Designing a Three-Helix Minibinder for a TPR-Region Protein from Digenea

The surface in question is a run of helices on a TPR-region protein from the worm group Digenea. Its middle is greasy, lined with leucine, isoleucine, phenylalanine and methionine, and its edges carry lysines and acidic residues. A 67-residue minibinder lies across it. Both the structures and the binding outcomes discussed here are computed estimates, and only experiments could confirm them.

Target: RAAFYQNRAAAKENQRQYESAIEDCSLALSLTPHYLKALNRRAHLYEKLKKWDECLLDMTACCIFEKFKNADNIVFMDQVLKTIGQLKAQEERSKLLHELPSASFIRNYLR
Starting binder: MKKILAEMKKSSSDDKVKGFKKFLRMLEKQLKSQAKKVSGKSSKKIVKSLKEFFEKEILKLIKIFKS

The predicted pose of the binder on its target:
């Protein structure tokens, strides 16, 4: 039964129905919480929608269940971590630019 | 992070704890990388915000692996 929802999510992903595909992955995971195919698919669907927080949770779960033996997923998780860090830094930098621009903040970003 | 690892050890298998420990090491590396890119008072705010965000995500992961 969980495989049915994971397979339907794959079809919806091919049709670029990303939000609907995520719902089917979530149904599969509600039945089988450790379903690696569904976790992997949902992580990549969240990437397509630029929902990095949710993407990180799913990919990190994949890596832990795989005992960090899947190098492709480790690289992907590291990239998501980096992306989240860059986005959060940009958010804080934007606040500083509105309040009081910092020369050290700008210099550090330029390197 | 030591408190978080102790909590995981009480409620999870050794394999899940080892994987979670490796994830925490990668997270710490990324936090250090972000801190290196900024200096001064703005660096402290950015690192604090990232640490708080990731601590919340870690709690979500712990809930997943307790089941």
């Amino acid at each position: 039964r969980a495989a049915f929802y994971q397979n339907r999510a794959a079809a919806k992903e091919n049709q670029r129905q990303y939000e609907s595909a995520i719902e089917d992955c979530s149904l599969a995971l509600s039945l089988t919480p450790h379903y690696l195919k569904a976790l992997n698919r949902r992580a990549h669907l969240y990437e397509k929608l630029k929902k990095w927080d949710e993407c990180l949770l799913d990919m990190t779960a994949c890596c832990i269940f795989e005992k960090f033996k899947n190098a492709d997923n480790i690289v992907f998780m590291d990239q998501v971590l980096k992306t989240i860090g860059q986005l959060k830094a940009q958010e804080e930098r934007s606040k500083l630019l509105h309040e009081l621009p910092s020369a050290s903040f700008i210099r550090n970003y330029l390197r | 992070m030591k408190k978080i690892l102790a909590e995981m050890k009480k409620s999870s298998s050794d394999d899940k704890v080892k994987g979670f420990k490796k994830f925490l090491r990668m997270l710490e590396k990324q936090l250090k990388s972000q801190a290196k890119k900024v200096s001064g008072k703005s660096s402290k705010k950015i690192v604090k915000s990232l640490k708080e965000f990731f601590e919340k995500e870690i709690l979500k992961l712990i809930k997943i692996f307790k089941s």

On the target, Leu57, Thr60, Ala61, Ile64 and Phe65 form one greasy stretch, and Met77, Leu81 and Ile84 form another. Around them lie the charged residues Asp53, Lys67, Lys88 and Glu92. The binder meets this surface mainly with its second and third helices. The starting binder is the first baseline, and each mutant is compared with the baseline of its moment.

Mutant 1. Problem: Position 16 lies on the binder's helix 2. What follows from the replacement Lys16 to Ile? Solution: The mutant is a better predicted binder and becomes the baseline. Lys16 makes only faint contact with the target's His34 and Ile64, whereas Ile16 packs against Ile64. Elsewhere, binder Phe23 loses Leu81 and Gln30 loses a hydrogen bond to Asp78. The likely gain is a greasy side chain meeting a greasy neighbour.

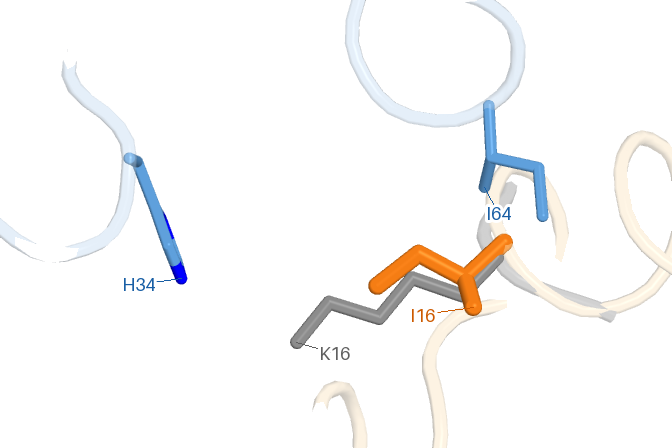
Lys16 to Ile, with the old side chain in gray, the new one in orange and target residues His34 and Ile64 in blue. Each close-up shows one of several predicted models, with close polar atoms joined by dashes; a bond that most other predictions lack is treated as absent in the text.

Mutant 2. Problem: Four replacements arrive together: Phe23 to Leu and Gln30 to Phe on helix 2, Lys45 to Asn and Leu50 to Ser on helix 3. Do they help? Solution: Predicted binding is far weaker, and the baseline stays. Before, Phe23 packs on Thr60 and Met77, Gln30 on Leu81 and Lys82, and Leu50 on Gly85 and Lys88, while Lys45 just grazes Glu92. The model cannot place the mutant reliably, so its new contacts are unknown. Ser50 offers less greasy surface than leucine, which may contribute, but no single replacement can be blamed.

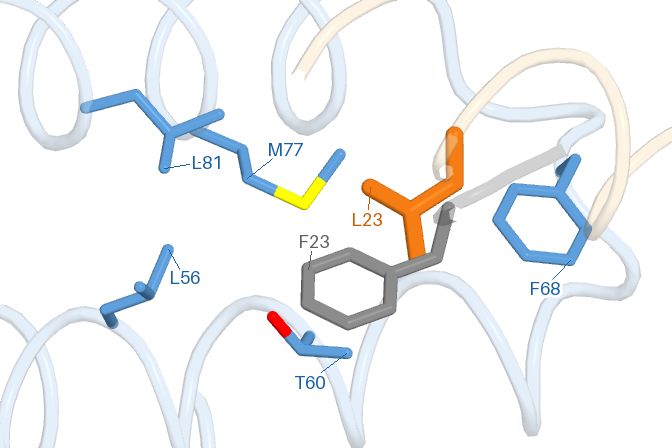
Phe23 to Leu, beside target residues Leu56, Thr60, Phe68, Met77 and Leu81.

Mutant 3. Problem: Leu61 sits towards the end of helix 3. Can a ring take its place, as Leu61 to Tyr? Solution: This replacement, made alone, is expected to hurt badly, so the baseline is unchanged. Leu61 packs on the target's Leu57 and Thr60. With tyrosine the model loses any dependable docking. Perhaps the larger, more polar side chain suits this spot less well than leucine.

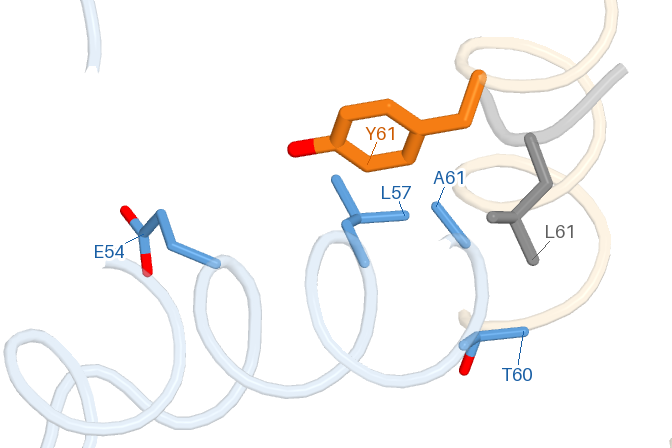
Leu61 to Tyr, laid onto the earlier design's pose, with target residues Glu54, Leu57, Thr60 and Ala61.

Mutant 4. Problem: Helix 3 now takes four replacements: Leu50 to Phe, Phe53 to Trp, Phe54 to Val and Leu61 to Lys. How does the interface respond? Solution: The modelled interaction gets much weaker, and the baseline is kept. In it, Leu50 packs on Gly85 and Lys88, Phe53 on Asp53, Ile84 and Lys88, Phe54 on Leu56, Leu81 and Ile84, and Leu61 on Leu57 and Thr60. None of these can be traced in the mutant, whose placement is unreliable. A charged Lys61 facing Leu57 may be one burden among several.

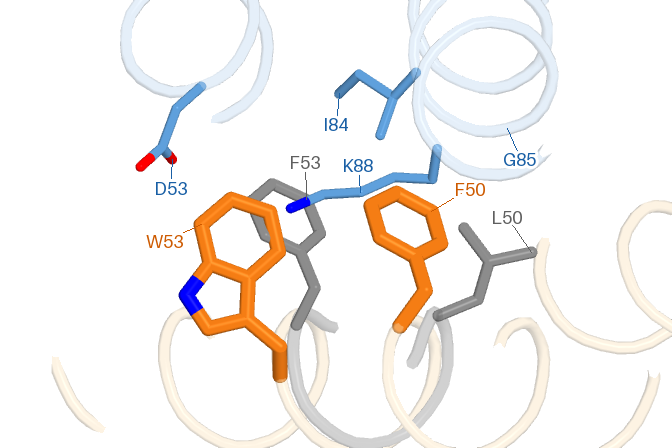
Leu50 to Phe and Phe53 to Trp, laid onto the earlier design's pose, with target residues Asp53, Ile84, Gly85 and Lys88.

Mutant 5. Problem: Consider Met26 to Leu and Lys37 to Arg on helix 2, with Ile46 to Met and Phe53 to Asn on helix 3. Are these gentle swaps? Solution: Not as a set: the mutant is a far poorer predicted binder and is set aside. The baseline has Met26 on Met77 and Asp78, Ile46 on Ala89 and Glu92, and Phe53 on Asp53, Ile84 and Lys88; Lys37 hardly reaches Gln86. No trustworthy pose shows what replaces them. Asn53 is the least conservative change, trading a greasy ring for a small polar group, though its share is untested.

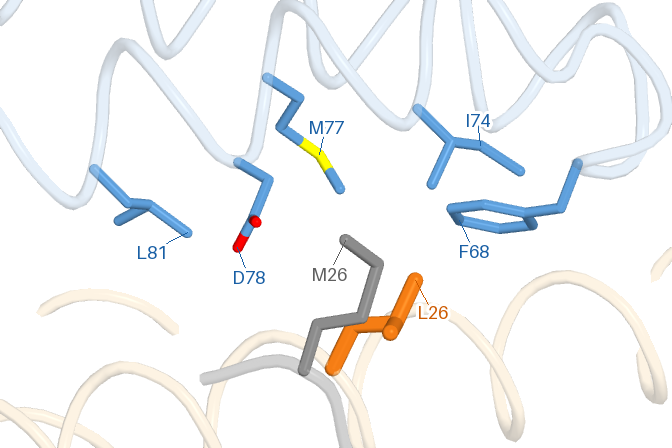
Met26 to Leu, near target residues Phe68, Ile74, Met77, Asp78 and Leu81.

Mutant 6. Problem: Position 16 returns, alone, as Ile16 to Arg. Will a long charged side chain serve there? Solution: Predicted binding drops sharply, and the baseline keeps Ile16. That isoleucine packs on the target's Ile64; with arginine, no docking can be trusted. Placing a positive charge beside a greasy residue is a plausible reason.

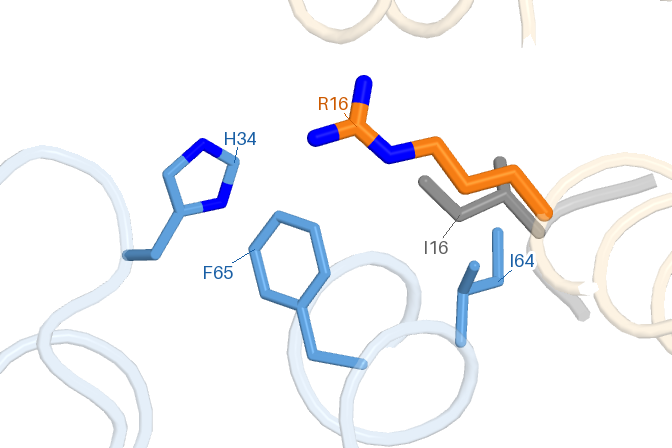
Ile16 to Arg, near target residues His34, Ile64 and Phe65.

Mutant 7. Problem: Gln34 to Ser on helix 2 joins Ile46 to Val, Leu50 to Glu and Phe54 to Trp on helix 3. What is the sum? Solution: The mutant is a poorer predicted binder, and the baseline stands. Ser34 loses Gln34's contact with Gly85, Val46 keeps Glu92 but not Ala89, and Glu50 keeps Lys88 but not Gly85. Trp54 still packs on Leu56, Leu81 and Ile84, as Phe54 does. The shorter Ser34 may simply reach less far, but the four effects cannot be separated.

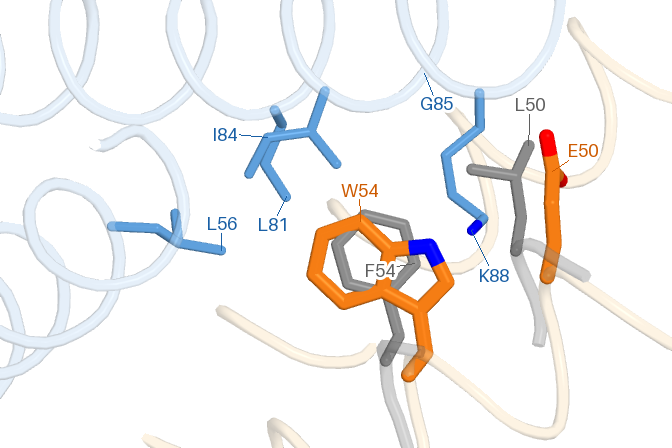
Phe54 to Trp and Leu50 to Glu, with target residues Leu56, Leu81, Ile84, Gly85 and Lys88.

Mutant 8. Problem: Helix 2 receives Phe23 to Pro and Lys37 to Glu; helix 3 receives Phe54 to Ile and Lys60 to Glu. Does the binder tolerate them? Solution: The combination is expected to hurt severely, so nothing is carried forward. In the baseline, Phe23 packs on Thr60 and Met77, Phe54 on Leu56, Leu81 and Ile84, and Lys60 on Leu57 with a salt bridge to Asp53; Lys37 only brushes Gln86. The mutant has no reliable pose. Proline tends to disrupt helices, so Pro23 is a reasonable suspect, not a proven one.

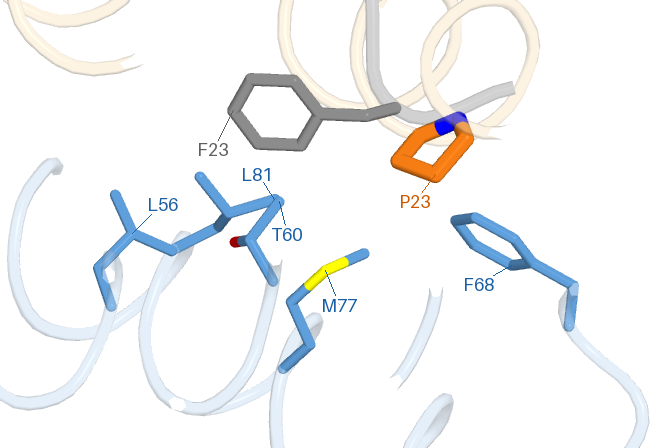
Phe23 to Pro, laid onto the earlier design's pose, with target residues Leu56, Thr60, Phe68, Met77 and Leu81.

Mutant 9. Problem: Gly19 to Asn, Met26 to Ile and Gln30 to Phe fall on helix 2, Lys45 to Arg on helix 3. What do the four do together? Solution: The modelled interaction gets stronger, and all four enter the baseline. Gly19 scarcely meets the target, while Asn19 packs on Ile64, Lys67 and Phe68. Ile26 keeps Met77 and exchanges Asp78 for Phe68; Phe30 stays on Leu81 and Lys82. Arg45 packs on Glu92 and Leu96 and forms salt bridges with Glu92 and Glu99. Gln34 and Leu50 lose Gly85, and Phe54 loses Ile84. Added side-chain contact at position 19 and opposite charges at 45 may help, but the credit is shared.

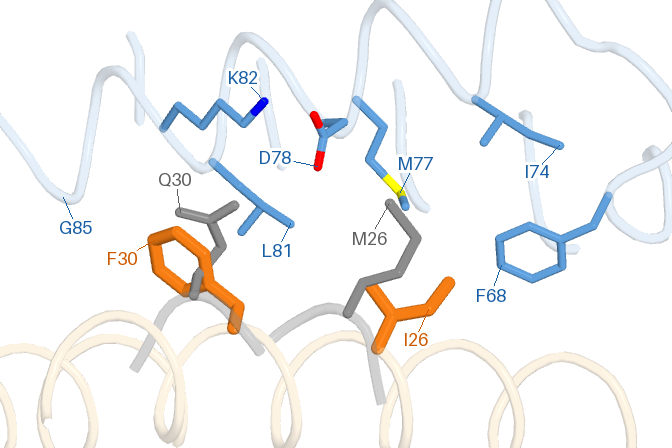
Met26 to Ile and Gln30 to Phe, with target residues Phe68, Ile74, Met77, Asp78, Leu81, Lys82 and Gly85.

Mutant 10. Problem: Ser42 stands near the start of helix 3. What if it alone changes, Ser42 to Leu? Solution: Predicted binding is stronger, and Leu42 joins the baseline. Serine barely meets Leu96; leucine packs on Glu92, Arg93 and Leu96. Around it, Leu27 gains Leu81, Phe30 gains Gly85 and Lys41 gains Leu96, while binder Phe65 loses Ala61. A larger, greasier side chain next to Leu96 probably explains the benefit.

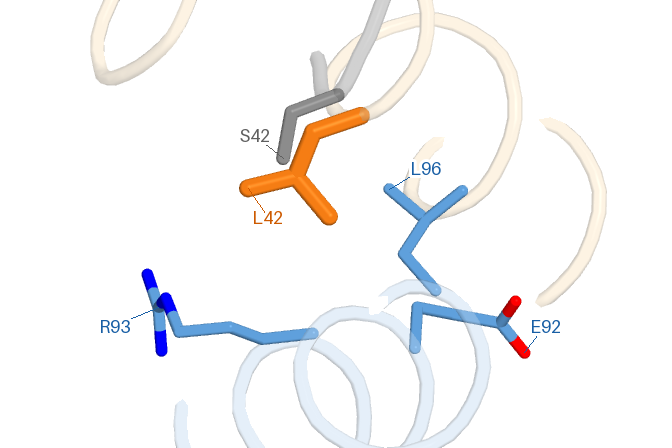
Ser42 to Leu, with target residues Glu92, Arg93 and Leu96.

Mutant 11. Problem: Helix 1 has been untouched so far. Does reversing a charge there, Lys10 to Glu, matter? Solution: Predicted binding is essentially unchanged, and the baseline keeps Lys10. Neither side chain has a lasting contact with the target, which fits the flat result. Two small shifts occur elsewhere: binder Phe20 gains the target's Ile64, and the backbone of binder Ile64 loses a hydrogen bond to His34.

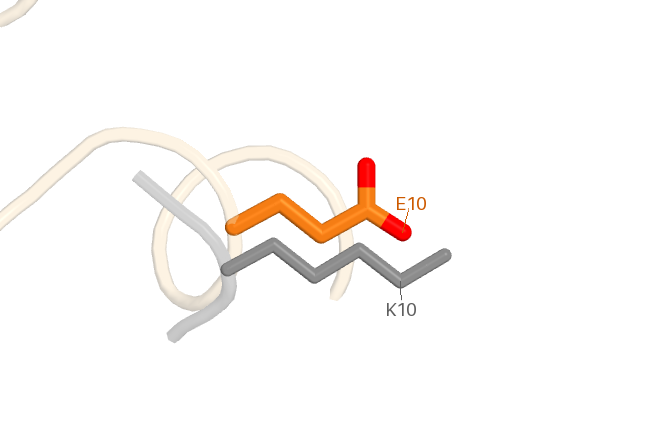
Lys10 to Glu, with no target residue close enough to be drawn.

Mutant 12. Problem: Leu27 to Lys and Ser33 to Lys change helix 2, while Glu52 to Lys and Glu57 to Leu change helix 3. Is this a sound trade? Solution: The mutant is a better predicted binder, and its four replacements are adopted. Leu27 gives up its packing on Leu81, and the three new lysines have no steady partner on the target. Glu57 only skims Asp53, Leu56 and Leu57, but Leu57 of the binder packs on the target's Leu56 and Leu57. Phe23 loses Met77, and Phe30 loses Lys82 and Gly85. Exchanging an acid for a greasy side chain beside two leucines is the likeliest help, though it is not isolated.

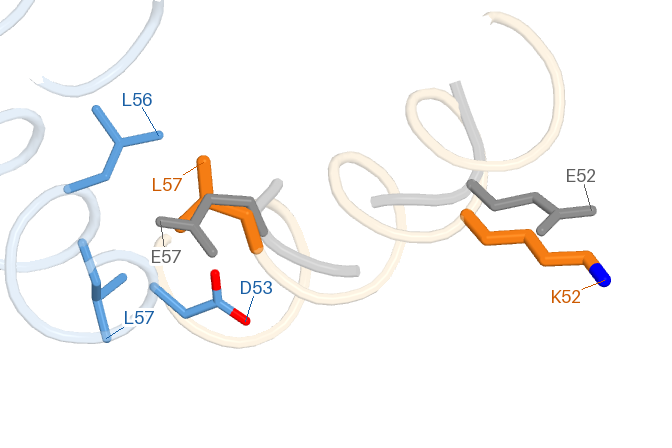
Glu57 to Leu and Glu52 to Lys, with target residues Asp53, Leu56 and Leu57.

Mutant 13. Problem: Take Ile16 to Gln, Asn19 to Met and Phe23 to Tyr on helix 2, plus Lys60 to Pro on helix 3. Where does the binder settle? Solution: It shifts on the target, and predicted binding is weaker; the baseline remains. Gln16 leaves Phe65 for Phe68, and Met19 loses Ile64, Lys67 and Phe68. Tyr23 exchanges Thr60 for Met77 and Leu81 and adds a hydrogen bond to Asp78, while Pro60 barely keeps Leu57. Helix 1 gains contacts through Leu5, Met8 and Lys9, but Asp15 loses its salt bridge with Lys67 and Lys22 loses Phe68. The lost charge pairing may count against it, yet the shift blurs any single cause.

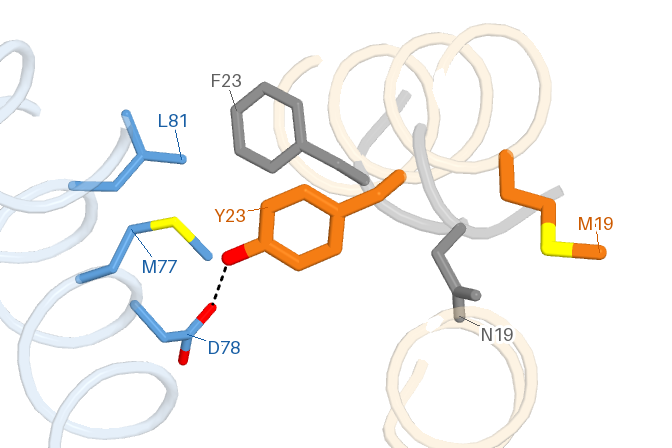
Phe23 to Tyr and Asn19 to Met, with the old binder laid onto the new pose and target residues Met77, Asp78 and Leu81.

Mutant 14. Problem: Helix 2 alone is altered: Asn19 to Gln, Lys22 to Glu, Phe23 to Leu and Phe30 to Leu. Can it hold the surface? Solution: Much less well: the mutant is a far poorer predicted binder, and the baseline is retained. Gln19, Glu22 and Leu30 have no steady contact, where Asn19 packs on Ile64, Lys67 and Phe68, Lys22 on Phe68, and Phe30 on Leu81. Leu23 moves from Thr60 to Phe68. Asp15 loses its packing on Lys67, Ile16 loses Phe65 and Leu50 loses Lys88; scattered gains by Phe20, Phe53 and Phe65 do not compensate. Leucine's smaller greasy surface at 23 and 30 may be part of the cost.

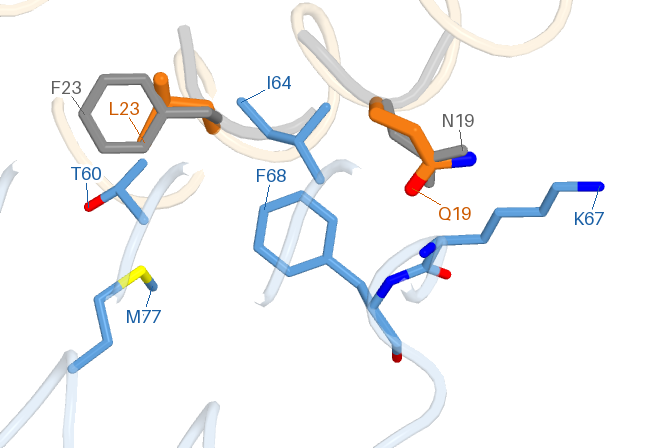
Phe23 to Leu and Asn19 to Gln, with target residues Thr60, Ile64, Lys67, Phe68 and Met77.

Mutant 15. Problem: Ile46 on helix 3 now changes by itself, Ile46 to Val. Is the slightly smaller side chain noticed? Solution: Hardly: predicted binding is about the same, and the baseline keeps isoleucine. Both side chains pack on Ala89 and Glu92. Their similar size and greasy character plausibly account for the tie.

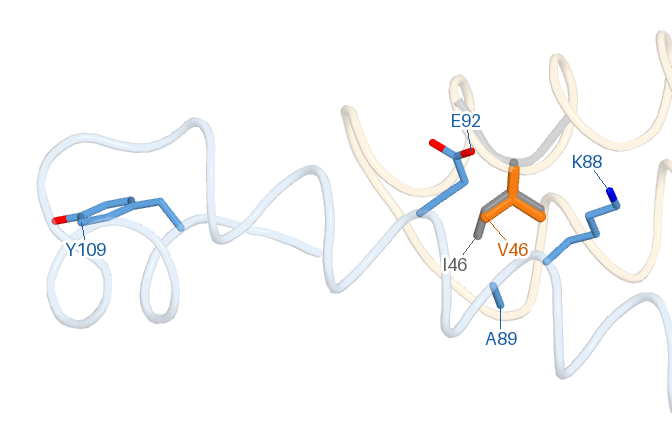
Ile46 to Val, with target residues Lys88, Ala89, Glu92 and Tyr109.

Mutant 16. Problem: How much does the kind of positive charge matter in Arg45 to Lys on helix 3? Solution: Very little, since the modelled interaction holds level; the baseline keeps Arg45. Arginine packs on Glu92 and Leu96 and has salt bridges with Glu92 and Glu99. Lysine retains only the packing on Glu92. Its positive charge near acidic residues may still suffice, although the contacts alone would suggest a loss.

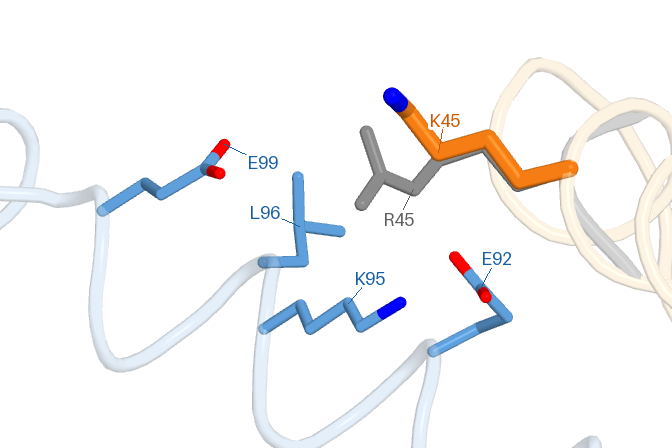
Arg45 to Lys, with target residues Glu92, Lys95, Leu96 and Glu99.

Mutant 17. Problem: Finally, Phe20 to Lys and Phe23 to Tyr on helix 2 meet Leu42 to Val and Phe54 to Leu on helix 3. Does the interface survive? Solution: Predicted binding is far weaker, and the baseline is not replaced. There, Phe20 lightly touches Ile64, Phe23 packs on Thr60, Leu42 on Glu92, Arg93 and Leu96, and Phe54 on Leu81. The mutant's placement is too uncertain to show what takes over. Trading Phe20 for a charge near Ile64 may hurt, but the group hides each part.

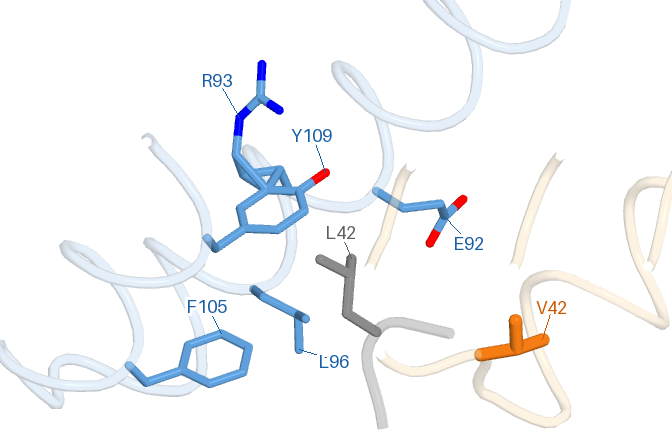
Leu42 to Val, laid onto the earlier design's pose, with target residues Glu92, Arg93, Leu96, Phe105 and Tyr109.

The overall best is therefore mutant 12, a far better predicted binder than the starting design, with a confidently modelled interface.

Final binder: MKKILAEMKKSSSDDIVKNFKKFLRIKEKFLKKQAKKVSGKLSKRIVKSLKKFFEKLILKLIKIFKS

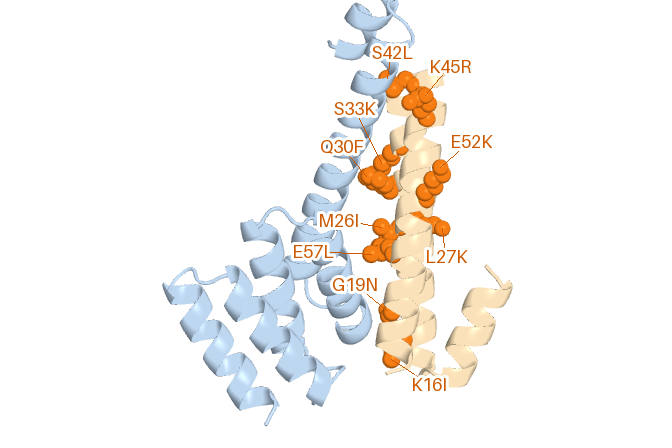
The whole final complex, with the target in pale blue, the binder in pale orange and the side chains that differ from the start as orange spheres.

What does this target want from a binder? The predictions favor greasy side chains over its greasy stretches. The clearest cases come from single replacements: isoleucine at 16 beats lysine and arginine, leucine at 42 beats serine, and leucine at 61 beats tyrosine. At 46, isoleucine and valine serve equally.

Other lessons are softer. Leucine at 57 and the set of Asn19, Ile26, Phe30 and Arg45 arrive in successful groups, so their separate worth is unknown; Phe30 also appears in a failing one. Phenylalanine at 23, 53 and 54 and leucine at 50 look worth keeping, because every replacement tried there belongs to a weaker mutant, but none is tested alone.

At the charged edge, Asp15 pairs with the target's Lys67, and a positive side chain at 45 suits Glu92 and its surroundings, with arginine and lysine level. The predictions advise against charge at position 16 and a tyrosine at 61, and urge caution with proline within the helices, which appears only in weaker groups. Positions without steady target contact, such as 10, seem freer to vary.